# Reading a Nanobody Interface on a MarR-Family Regulator, Swap by Swap

## The starting design and how it sits

The target is a winged helix-turn-helix transcriptional regulator of the MarR family, from Actinomycetes. The binder is a nanobody, a single antibody domain of 119 residues that meets its target mainly through three loops, CDR1, CDR2 and CDR3. Everything below, poses and outcomes alike, comes from a structure prediction model rather than from experiment, so real binding may differ.

Target sequence: MPLDPVDALVQLSFVVQRAIATAGAAHDLSVVQVRMLGILRDREPGMLELGVHLGLDKSSVTGLVSRAEKRGLVRRSASPHDGRVVLVSLTAAGREVTERGEAEIRDRVFALTEHLTARQRAELTMLVGTIVGDESESGEREESGEREESGEREESGEREESGEREA

Starting nanobody sequence: QVKLQESGGGLVQPGESLTLSCAVSVRSSSNILLGWYRQAPGKQREMVASINGEGDTIYLDSVKGRFTVSRDNTKNTVKLQMNSLKPEDTAIYYCNALIFGLFYSENYWGQGTQVTVSS

Here is the predicted structure of the unmutated complex.
């Protein structure tokens, strides 16, 4: 039987997740740490906002941030716009680690596509973009505050165990 | 901040043409996919045409050969040229920007512009 689209997507997800985990481990990072650092590369979110993006409850995100702070990868600061908000940002060391880890992830994942042409890669990317865009909109697309939904998509569930062991 | 502002919709006769335009206020410092979706009454929203930063495009099969998406990075606009319009093209057309990172995606929509092709 030929591989149908559902099987293909599920199998691809496993292969991609393994590549991410392998790259993270090479830099002594768990998958959830890789995700957090990747978010922080382009943003300085508040602590609660970061938890929403990661799908973690308050204590789990606080633990994750504290462990990264002890490693010198992130820092906390007060928001200039609201002193009650604690912002999280990368240190110089954290940025270096993040950029190296992302480069390795990009290399490993790109290699999975090495037998595709540039045109096929572009088509794959655009099809995936359609799927990812629609997923963020499930259930409430009709003109109701669509801009905030992008932050909710990174939630895959609460992962309490990720806060206990650091590589 | 990202803002998308569509223009160019209206009422036309079958066989006529329209050009939709979308002003996009986003930096292209990351991977971005721009495009047009449409939603007819009682139907789910569907991708009509998309274009990436390199100019590669994809189209809904039913509009291939009739619609052309293009992008002007100098003016930060994306356009949809719609030729040979048919009554089944009647829908609200939405401009869309999807910004990818490895660990996040951000999806932005315009408010929509009505295209009506009389029967």

Residues are numbered sequentially along each chain, not by an antibody numbering scheme.

In the starting model, CDR3 did most of the work. Its Phe103 lay among the target's Ile20, Val34, Arg35 and Ile105, and its neighbor Leu102 packed against Glu102, Ile105 and Arg106. Further along the loop, Leu98 and Phe100 rested on the target's Gly129, with Leu98 also reaching Gly133 and Phe100 reaching Val132.

CDR1 and CDR2 covered an adjoining patch: binder Leu33 sat on Met126 and Gly129, Ile58 on Met126, and Asp56 on Ala122. Polar contacts ringed these greasy ones. Binder Tyr104 hydrogen-bonded to Asp42, Glu106 formed a salt bridge with Arg43, the Asn107 side chain hydrogen-bonded to the backbone of Gly133, and framework Trp109 met Glu137.

Each step below made two swaps in the running best, the strongest design so far by prediction. Because swaps came in pairs, an outcome belongs to the pair unless another step separates them.

## Step 1: I51R and N107S

The first swap put arginine in place of Ile51 in CDR2, which only grazed the target's Met126. The second replaced Asn107 in CDR3, whose side chain hydrogen-bonded to the backbone of Gly133, with the shorter serine.

The pair was predicted to bind more tightly than the start, so both swaps were kept. The contacts do not explain why. Arg51 still only brushed Met126, Ser107 touched Gly133 lightly without the hydrogen bond, and Phe100 lost its packing on Val132. The binder also settled into a somewhat different pose, which may matter more than either local contact.

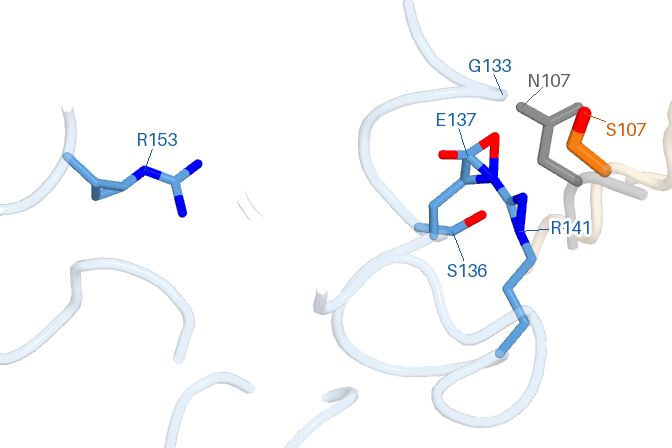
Close-up of N107S, with the old side chain in gray, the new one in orange, and the target's Gly133, Ser136, Glu137, Arg141 and Arg153 in blue. Only one of the repeated predictions is pictured each time, with dashes for its possible hydrogen bonds; the text follows the consensus of the predictions, so the two can differ.

## Step 2: S105A and S107N

Both swaps fell in CDR3. Ser105, lightly touching the target's Val132 and Ser136, became alanine, while Ser107, which grazed Gly133, went back to asparagine.

This version underperformed the running best in silico and was set aside. Ala105 made a hydrogen bond to Ser136 through its backbone, and Asn107 packed on Gly133, so the local contacts looked fuller, not poorer. They do not account for the drop. The pose had shifted again, and the step cannot say which swap was at fault.

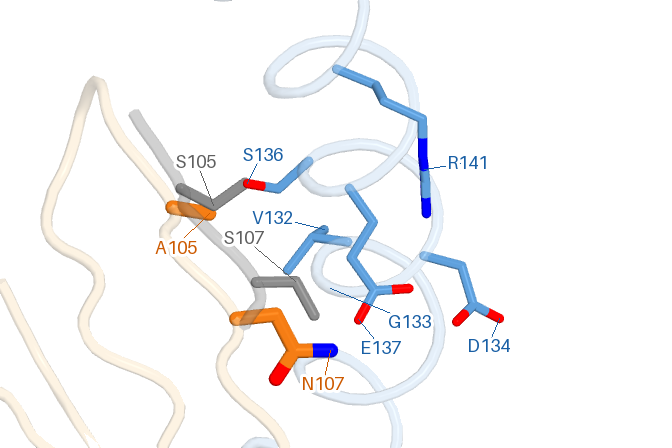
Close-up of S107N and S105A, with the target's Val132, Gly133, Asp134, Ser136, Glu137 and Arg141.

## Step 3: L102I and F103P

Here two neighboring CDR3 residues changed together. Leu102, packed on the target's Glu102, Ile105 and Arg106, became isoleucine. Phe103, nestled against Val34, Arg35, Gly38 and Ile105, became proline.

Predicted affinity fell sharply, and the running best stood. Ile102 now only skimmed Gly38 and Arg41, and Pro103 packed on Ile39 alone. Proline is much smaller than phenylalanine and has no aromatic ring, so it probably could not fill the same greasy site, though the change at 102 may have contributed.

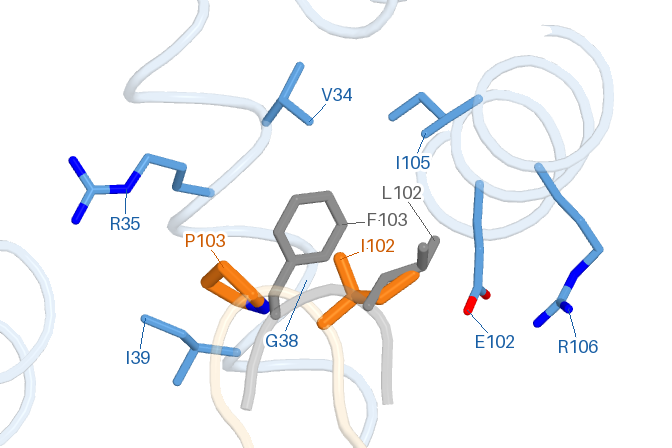
Close-up of F103P and L102I, with the target's Val34, Arg35, Gly38, Ile39, Glu102, Ile105 and Arg106.

## Step 4: L102R and Y104H

Leu102, still resting on Glu102, Ile105 and Arg106, was exchanged for arginine. Tyr104, two positions along and lightly touching the target's Asp42 and Arg43, was exchanged for histidine.

The pair was predicted to be strongly harmful and was not carried forward. Arg102 did form a salt bridge with the target's Glu102, but it also sat close to Arg41, which carries the same positive charge. That repulsion, on top of the lost greasy contact with Ile105, is a plausible cost. His104 merely grazed Glu164, and Phe103 lost its packing on Val34 and Arg35 as the pose moved.

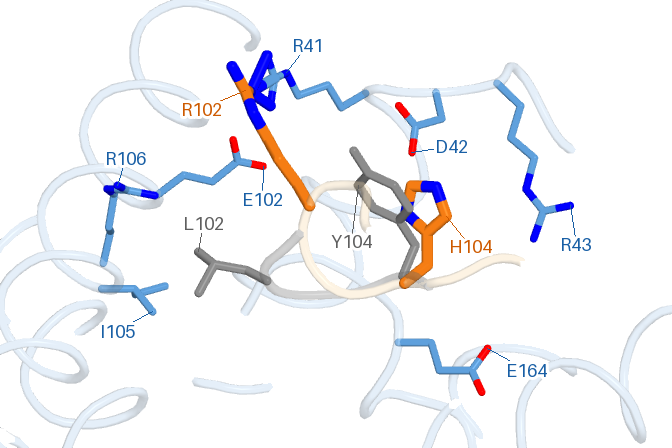
Close-up of L102R and Y104H, with the target's Arg41, Asp42, Arg43, Glu102, Ile105, Arg106 and Glu164.

## Step 5: R51Y and S105N

Arg51 in CDR2, at the margin of Met126, was replaced by tyrosine. In CDR3, Ser105, in light contact with Val132 and Ser136, was replaced by asparagine.

The model saw next to no difference: the pair looked harmless but brought no gain, so the running best was unchanged. Tyr51 and Asn105 touched the same target residues as their predecessors, just as lightly. Binder Ser50 now packed on Met126 after a shift in pose. Both positions seem to lie at the edge of the interface, where a change of side chain has little to act on.

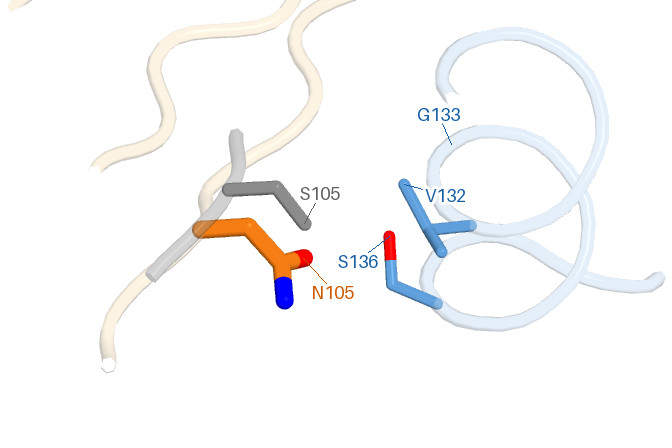
Close-up of S105N, with the target's Val132, Gly133 and Ser136.

## Step 6: R51I and L102Y

Arg51 was returned to isoleucine, the residue of the starting design, at a spot that only grazed Met126. Leu102, with its packing on Glu102, Ile105 and Arg106, became tyrosine.

Predicted affinity fell, and neither swap was kept. Ile51 touched Met126 as faintly as before. Tyr102 held on to Glu102 but no longer packed on Ile105 or Arg106, even as Tyr104 gained packing on Arg43. The larger, partly polar tyrosine probably suited the space beside Ile105 less well than leucine.

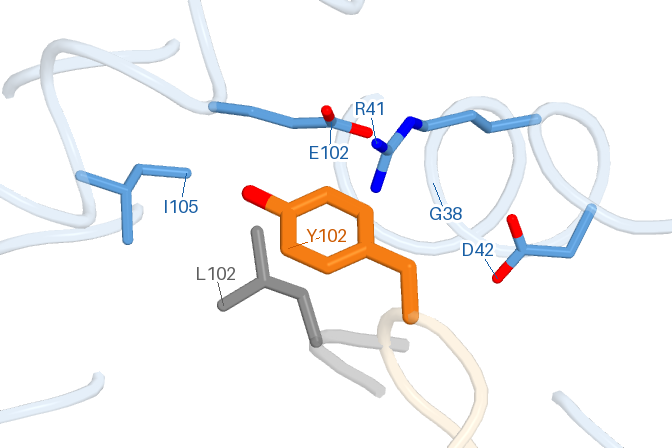
Close-up of L102Y, with the old binder laid onto the new pose, and the target's Gly38, Arg41, Asp42, Glu102 and Ile105.

## Step 7: S50G and L102R

In CDR2, Ser50, which lightly met Met126, was cut back to glycine. In CDR3, Leu102, packed on Glu102, Ile105 and Arg106, was again changed to arginine, this time with Tyr104 left alone.

The result was predicted to be much weaker than the running best, which therefore stayed. The model could not place this binder with any confidence, so there are no new contacts to interpret. Arginine at 102 had now done badly beside two different partners, which fits the idea that a positive charge is unwelcome near Arg41.

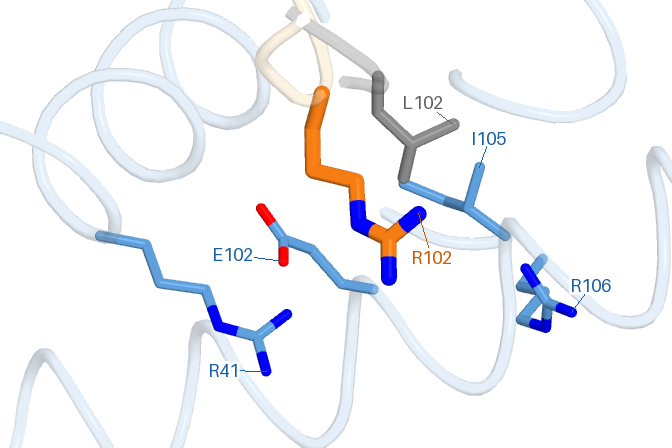
Close-up of L102R, with the target's Arg41, Glu102, Ile105 and Arg106.

## Step 8: F100V and L102Q

Phe100, lying on the target's Gly129, was trimmed to valine. Leu102, on Glu102, Ile105 and Arg106, was replaced by glutamine, similar in length but polar.

Predicted affinity dropped steeply, and both swaps were discarded. Val100 kept no steady contact with the target. The Gln102 side chain hydrogen-bonded to the backbone of Glu102 and still packed on Glu102 and Ile105, while Phe103 and Tyr104 picked up packing on Ile20, Arg43 and His53. Those gains evidently did not compensate; the likeliest losses are greasy surface at 100 and 102.

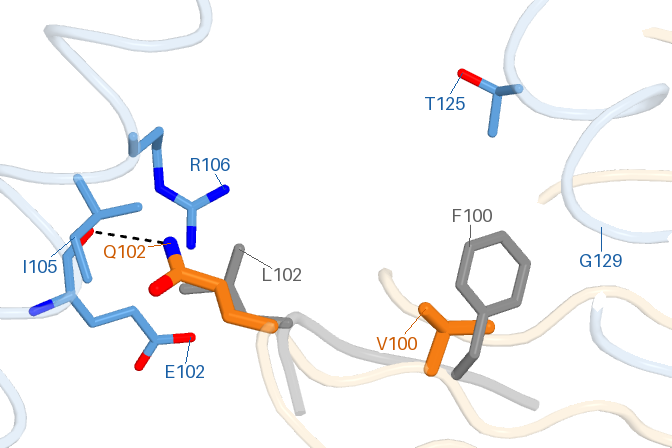
Close-up of L102Q and F100V, with the target's Glu102, Ile105, Arg106, Thr125 and Gly129.

## Step 9: N52Y and F103L

Asn52 in CDR2, lightly touching Ala122 and Met126, became the much larger tyrosine. Phe103, set among Val34, Arg35, Gly38 and Ile105, became leucine, which is greasy but not aromatic.

The pair fared far worse than the running best in silico, and nothing was carried forward. No trustworthy pose emerged, so the contacts cannot show which swap did the damage. Leucine's smaller bulk may have filled the Phe103 site poorly, but a crowded Tyr52 is an equally open possibility.

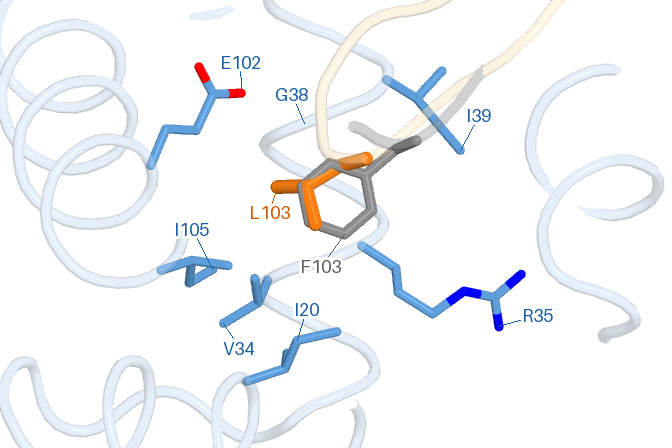
Close-up of F103L, with the target's Ile20, Val34, Arg35, Gly38, Ile39, Glu102 and Ile105.

## Step 10: S50T and S105F

Ser50, at the fringe of Met126, gained one methyl group by becoming threonine. Ser105, lightly touching Val132 and Ser136, became the bulky, aromatic phenylalanine.

This version was predicted to bind more weakly, and the running best held. Thr50 changed little, and Phe105 packed properly on Val132 and Ser136. Yet the pose moved, and Leu102 lost its packing on Ile105. One reading is that the large new ring bought its contact at the expense of a more valuable one.

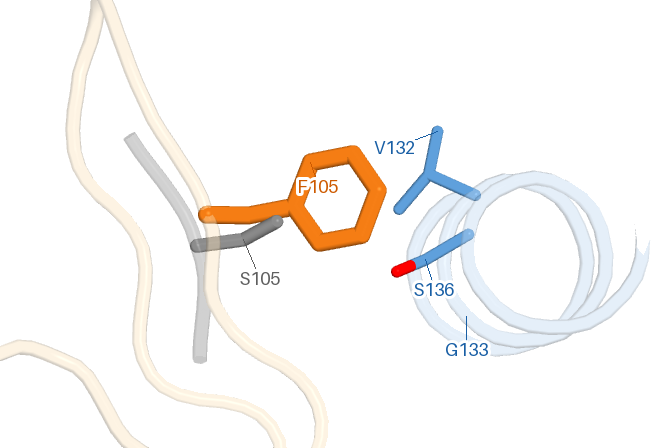
Close-up of S105F, with the target's Val132, Gly133 and Ser136.

## Step 11: L33G and F103Y

Leu33, the CDR1 residue packed on Met126, was reduced to glycine, which has no side chain. Phe103, against Val34, Arg35, Gly38 and Ile105, became tyrosine, keeping its ring but adding a hydroxyl.

Predicted affinity fell by a large margin, so the pair was dropped. With no reliable pose, blame cannot be assigned. Glycine removes all the greasy surface that Leu33 offered to Met126, and tyrosine brings a polar group to a largely greasy site; either could plausibly hurt.

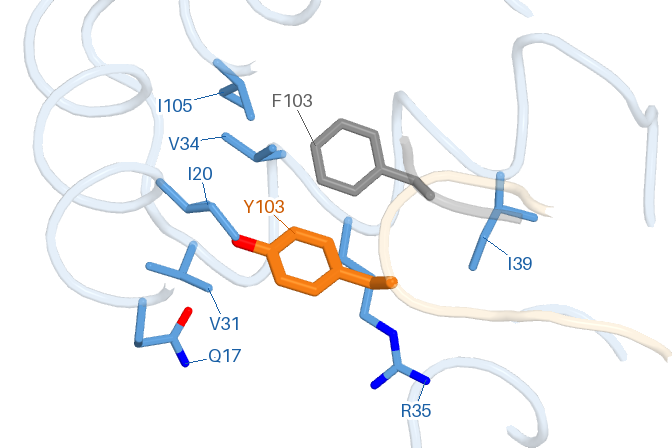
Close-up of F103Y, with the target's Gln17, Ile20, Val31, Val34, Arg35, Ile39 and Ile105.

## Step 12: D56A and Y104F

Asp56 in CDR2, packed on the target's Ala122, was shortened to alanine. Tyr104 in CDR3, lightly touching Asp42 and Arg43, lost its hydroxyl on becoming phenylalanine.

The pair was predicted to be harmful, and the running best remained in place. Ala56 only skimmed Ala122 and Met126, but Phe104 packed on Arg43 and His53, and Trp109 gained packing on Glu137. On balance the contacts do not explain the decline, and the step does not separate the two swaps.

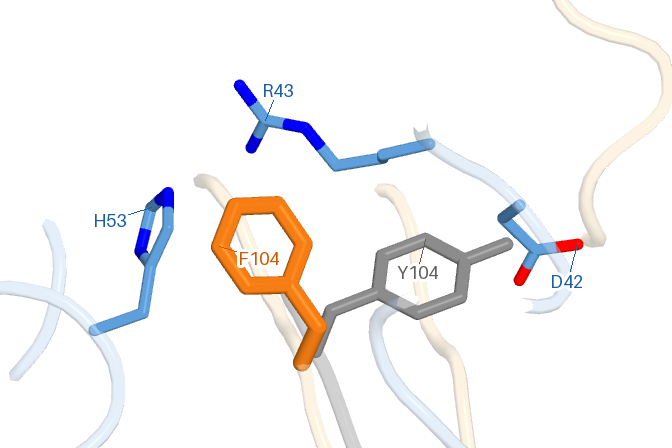
Close-up of Y104F, with the target's Asp42, Arg43 and His53.

## Step 13: I58V and L102I

Ile58 in CDR2, resting on Met126, was shortened to valine. Leu102, on Glu102, Ile105 and Arg106, became isoleucine, this time with Phe103 intact.

The model judged this pair much weaker, and it went no further. The contacts give no hint of why: Val58 packed on Ala122, Glu123 and Met126, more than Ile58 had, and Ile102 kept all three of its predecessor's neighbors. The pose did shift, so the loss may lie in how the whole binder sat. It is a useful warning that a contact tally is not an affinity.

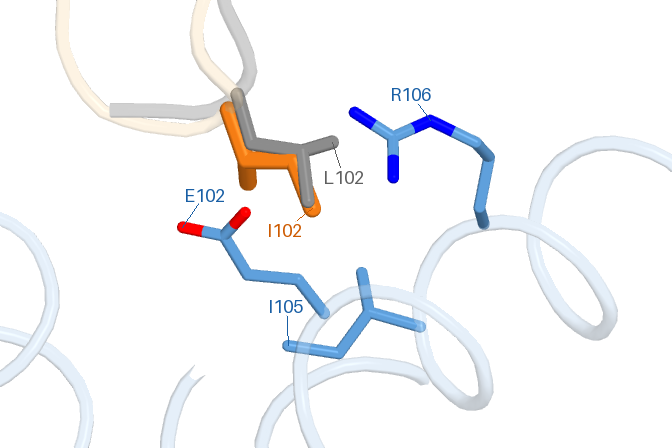
Close-up of L102I, with the target's Glu102, Ile105 and Arg106.

## Step 14: I58L and F100L

Ile58, packed on Met126, became leucine, which has the same size but a different branching. Phe100, lying on Gly129, also became leucine, giving up its ring.

Together the swaps outperformed the running best in silico, and both were carried forward. Leu58 packed on Leu127 as well as Met126, while Leu100 had only light contact with Thr125 and Val132 in the shifted pose. Both replacements stayed greasy, in keeping with their surroundings. The wider contact at 58 may have helped, but the pair was never split.

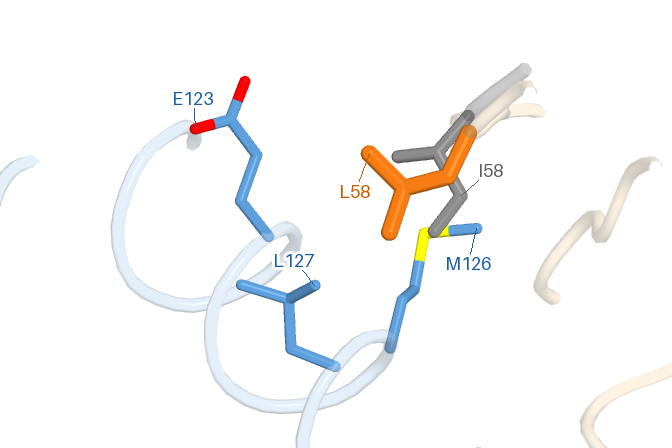
Close-up of I58L, with the target's Glu123, Met126 and Leu127.

## Step 15: S105P and S107E

Ser105, lightly touching Val132 and Ser136, was replaced by rigid proline. Ser107 had by now become well connected: its side chain hydrogen-bonded to the backbones of Gly133 and Ser136, its own backbone hydrogen-bonded to Ser138, and it packed on Gly133 and Ser136. It was replaced by glutamate, longer and negatively charged.

The pair was predicted to bind far more weakly and was rejected. Pro105 packed on Val132, but Glu107 kept only its packing on Gly133. The lost hydrogen bonds are a likely part of the cost. Elsewhere, Leu33 came away from Gly129 and framework Tyr37 from Thr130.

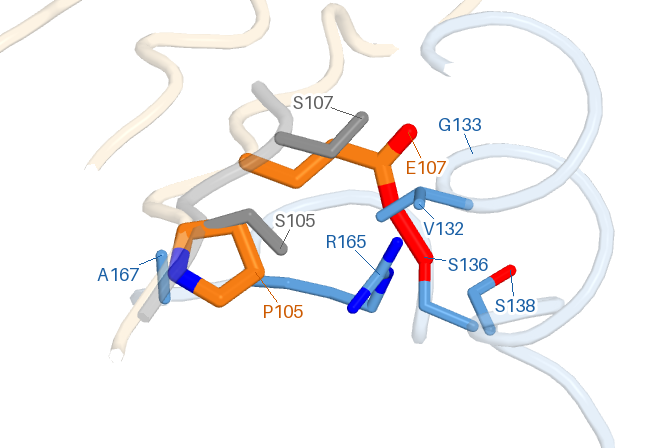
Close-up of S107E and S105P, with the target's Val132, Gly133, Ser136, Ser138, Arg165 and Ala167.

## Step 16: L102F and S107G

Leu102, on Glu102, Ile105 and Arg106, became the larger, aromatic phenylalanine. Ser107, with its hydrogen bonds and packing around Gly133, Ser136 and Ser138, became glycine.

Predicted affinity declined, and the running best was retained. Phe102 packed on the same three target residues as leucine had, whereas Gly107 was left with a faint touch on Ser136. Glycine has no side chain to hydrogen-bond, so the loss at 107 is the more visible suspect, though Phe102 is not cleared.

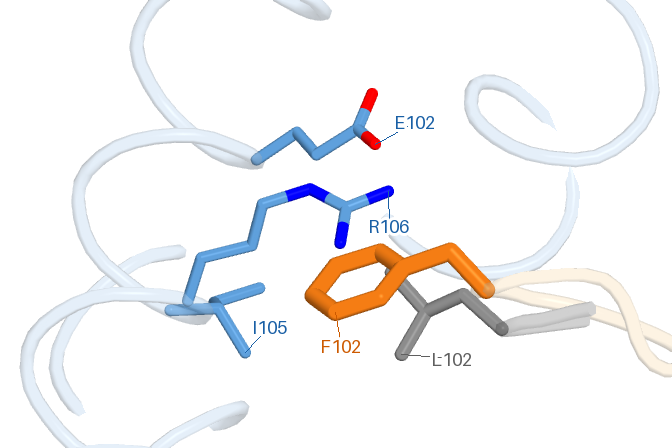
Close-up of L102F, with the target's Glu102, Ile105 and Arg106.

## Step 17: L33I and N52S

Leu33 in CDR1, packed on Met126 and Gly129, became isoleucine. Asn52 in CDR2, lightly touching Ala122 and Met126, became the smaller serine.

This pair was predicted to be helpful, and both swaps joined the running best. Ile33 kept Met126 but let go of Gly129, and Ser52 now packed on Met126. Asp56 also reached Met126, and Leu100 packed on Val132, while Tyr37 lost Thr130. The smaller serine may have let CDR2 sit closer to Met126, but the step does not separate its effect from that of Ile33.

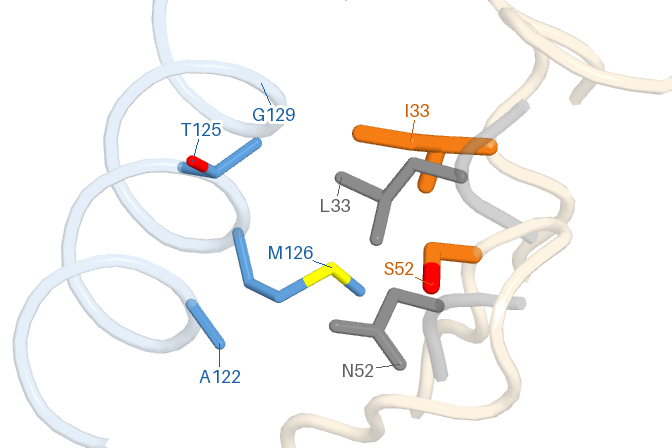
Close-up of L33I and N52S, with the target's Ala122, Thr125, Met126 and Gly129.

## Step 18: L58N and S107Y

Leu58, packed on Met126 and Leu127, became polar asparagine. Ser107, whose side chain hydrogen-bonded to the backbone of Gly133 and which packed on Gly133 and Ser136, became bulky tyrosine.

The pair was predicted to be severely harmful, and the running best was left as it was. Asn58 only grazed Met126, and Tyr107 packed on Gly133 without the hydrogen bond. Ser52 lost its packing on Met126, Met47 its packing on Thr130, and Arg45 its salt bridge with Asp134. A polar side chain in a greasy patch is a plausible cause, alongside the oversized residue at 107.

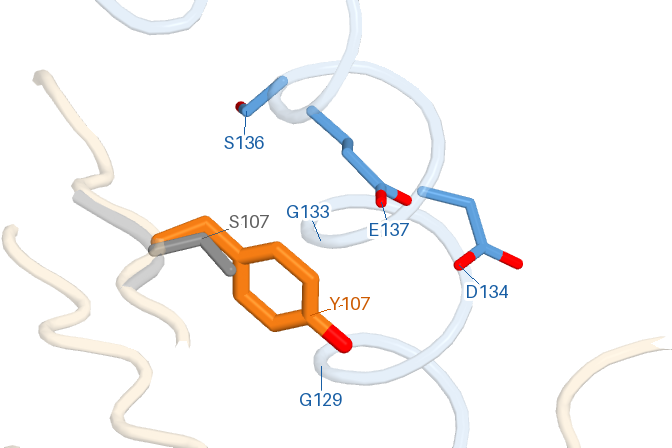
Close-up of S107Y, with the target's Gly129, Gly133, Asp134, Ser136 and Glu137.

## The final design

The best design overall was the one that emerged from step 17. It carries I51R, N107S, I58L, F100L, L33I and N52S, and it is predicted to bind far more tightly than the start, with moderate confidence in its modelled interface.

Final nanobody sequence: QVKLQESGGGLVQPGESLTLSCAVSVRSSSNIILGWYRQAPGKQREMVASRSGEGDTLYLDSVKGRFTVSRDNTKNTVKLQMNSLKPEDTAIYYCNALILGLFYSESYWGQGTQVTVSS

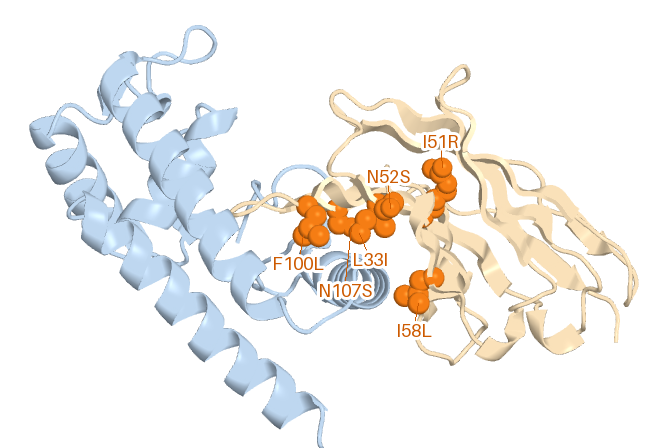
The whole final complex, with the target in pale blue, the binder in pale orange, and the side chains that differ from the start shown as orange spheres.

## What this target wants from a binder

The predictions favor a greasy core in CDR3. Position 103 calls for phenylalanine, set among the target's Val34, Arg35, Gly38 and Ile105: proline, leucine and tyrosine all came out far worse, though each had a partner swap. Position 102 favors leucine against Glu102, Ile105 and Arg106. Isoleucine, arginine, tyrosine, glutamine and phenylalanine all appeared in weaker pairs, and arginine, near the target's Arg41, did badly twice.

Around Met126, the predictions favor greasy side chains at 33 and 58. Isoleucine and leucine both served at each, while glycine at 33 and valine or asparagine at 58 appeared in much weaker pairs. Position 100 accepted phenylalanine or leucine; valine lost its steady contact. At 52, small serine sits in the best design, and bulky tyrosine is a risk.

Near Gly133 and Ser136, a small side chain that can hydrogen-bond looks best at 107. Serine was there in every improved design, while asparagine, glutamate, glycine and tyrosine all accompanied losses. Position 105 tolerated serine or asparagine, but alanine, phenylalanine and proline came with weaker predictions. Position 51 seems forgiving, since arginine and tyrosine scored alike.

Some contacts were never tested by a swap: Arg45 with the acidic Asp134 and Glu137, Met47 on Thr130, Leu98 on Gly129 and Gly133, and Trp109 on Glu137. They are reasonable to preserve, as are Asp56 and Tyr104, whose replacements appeared only in weaker pairs. Above all, the predictions advise against trading the greasy fit at 102 and 103 for charge, polarity or a few extra contacts elsewhere.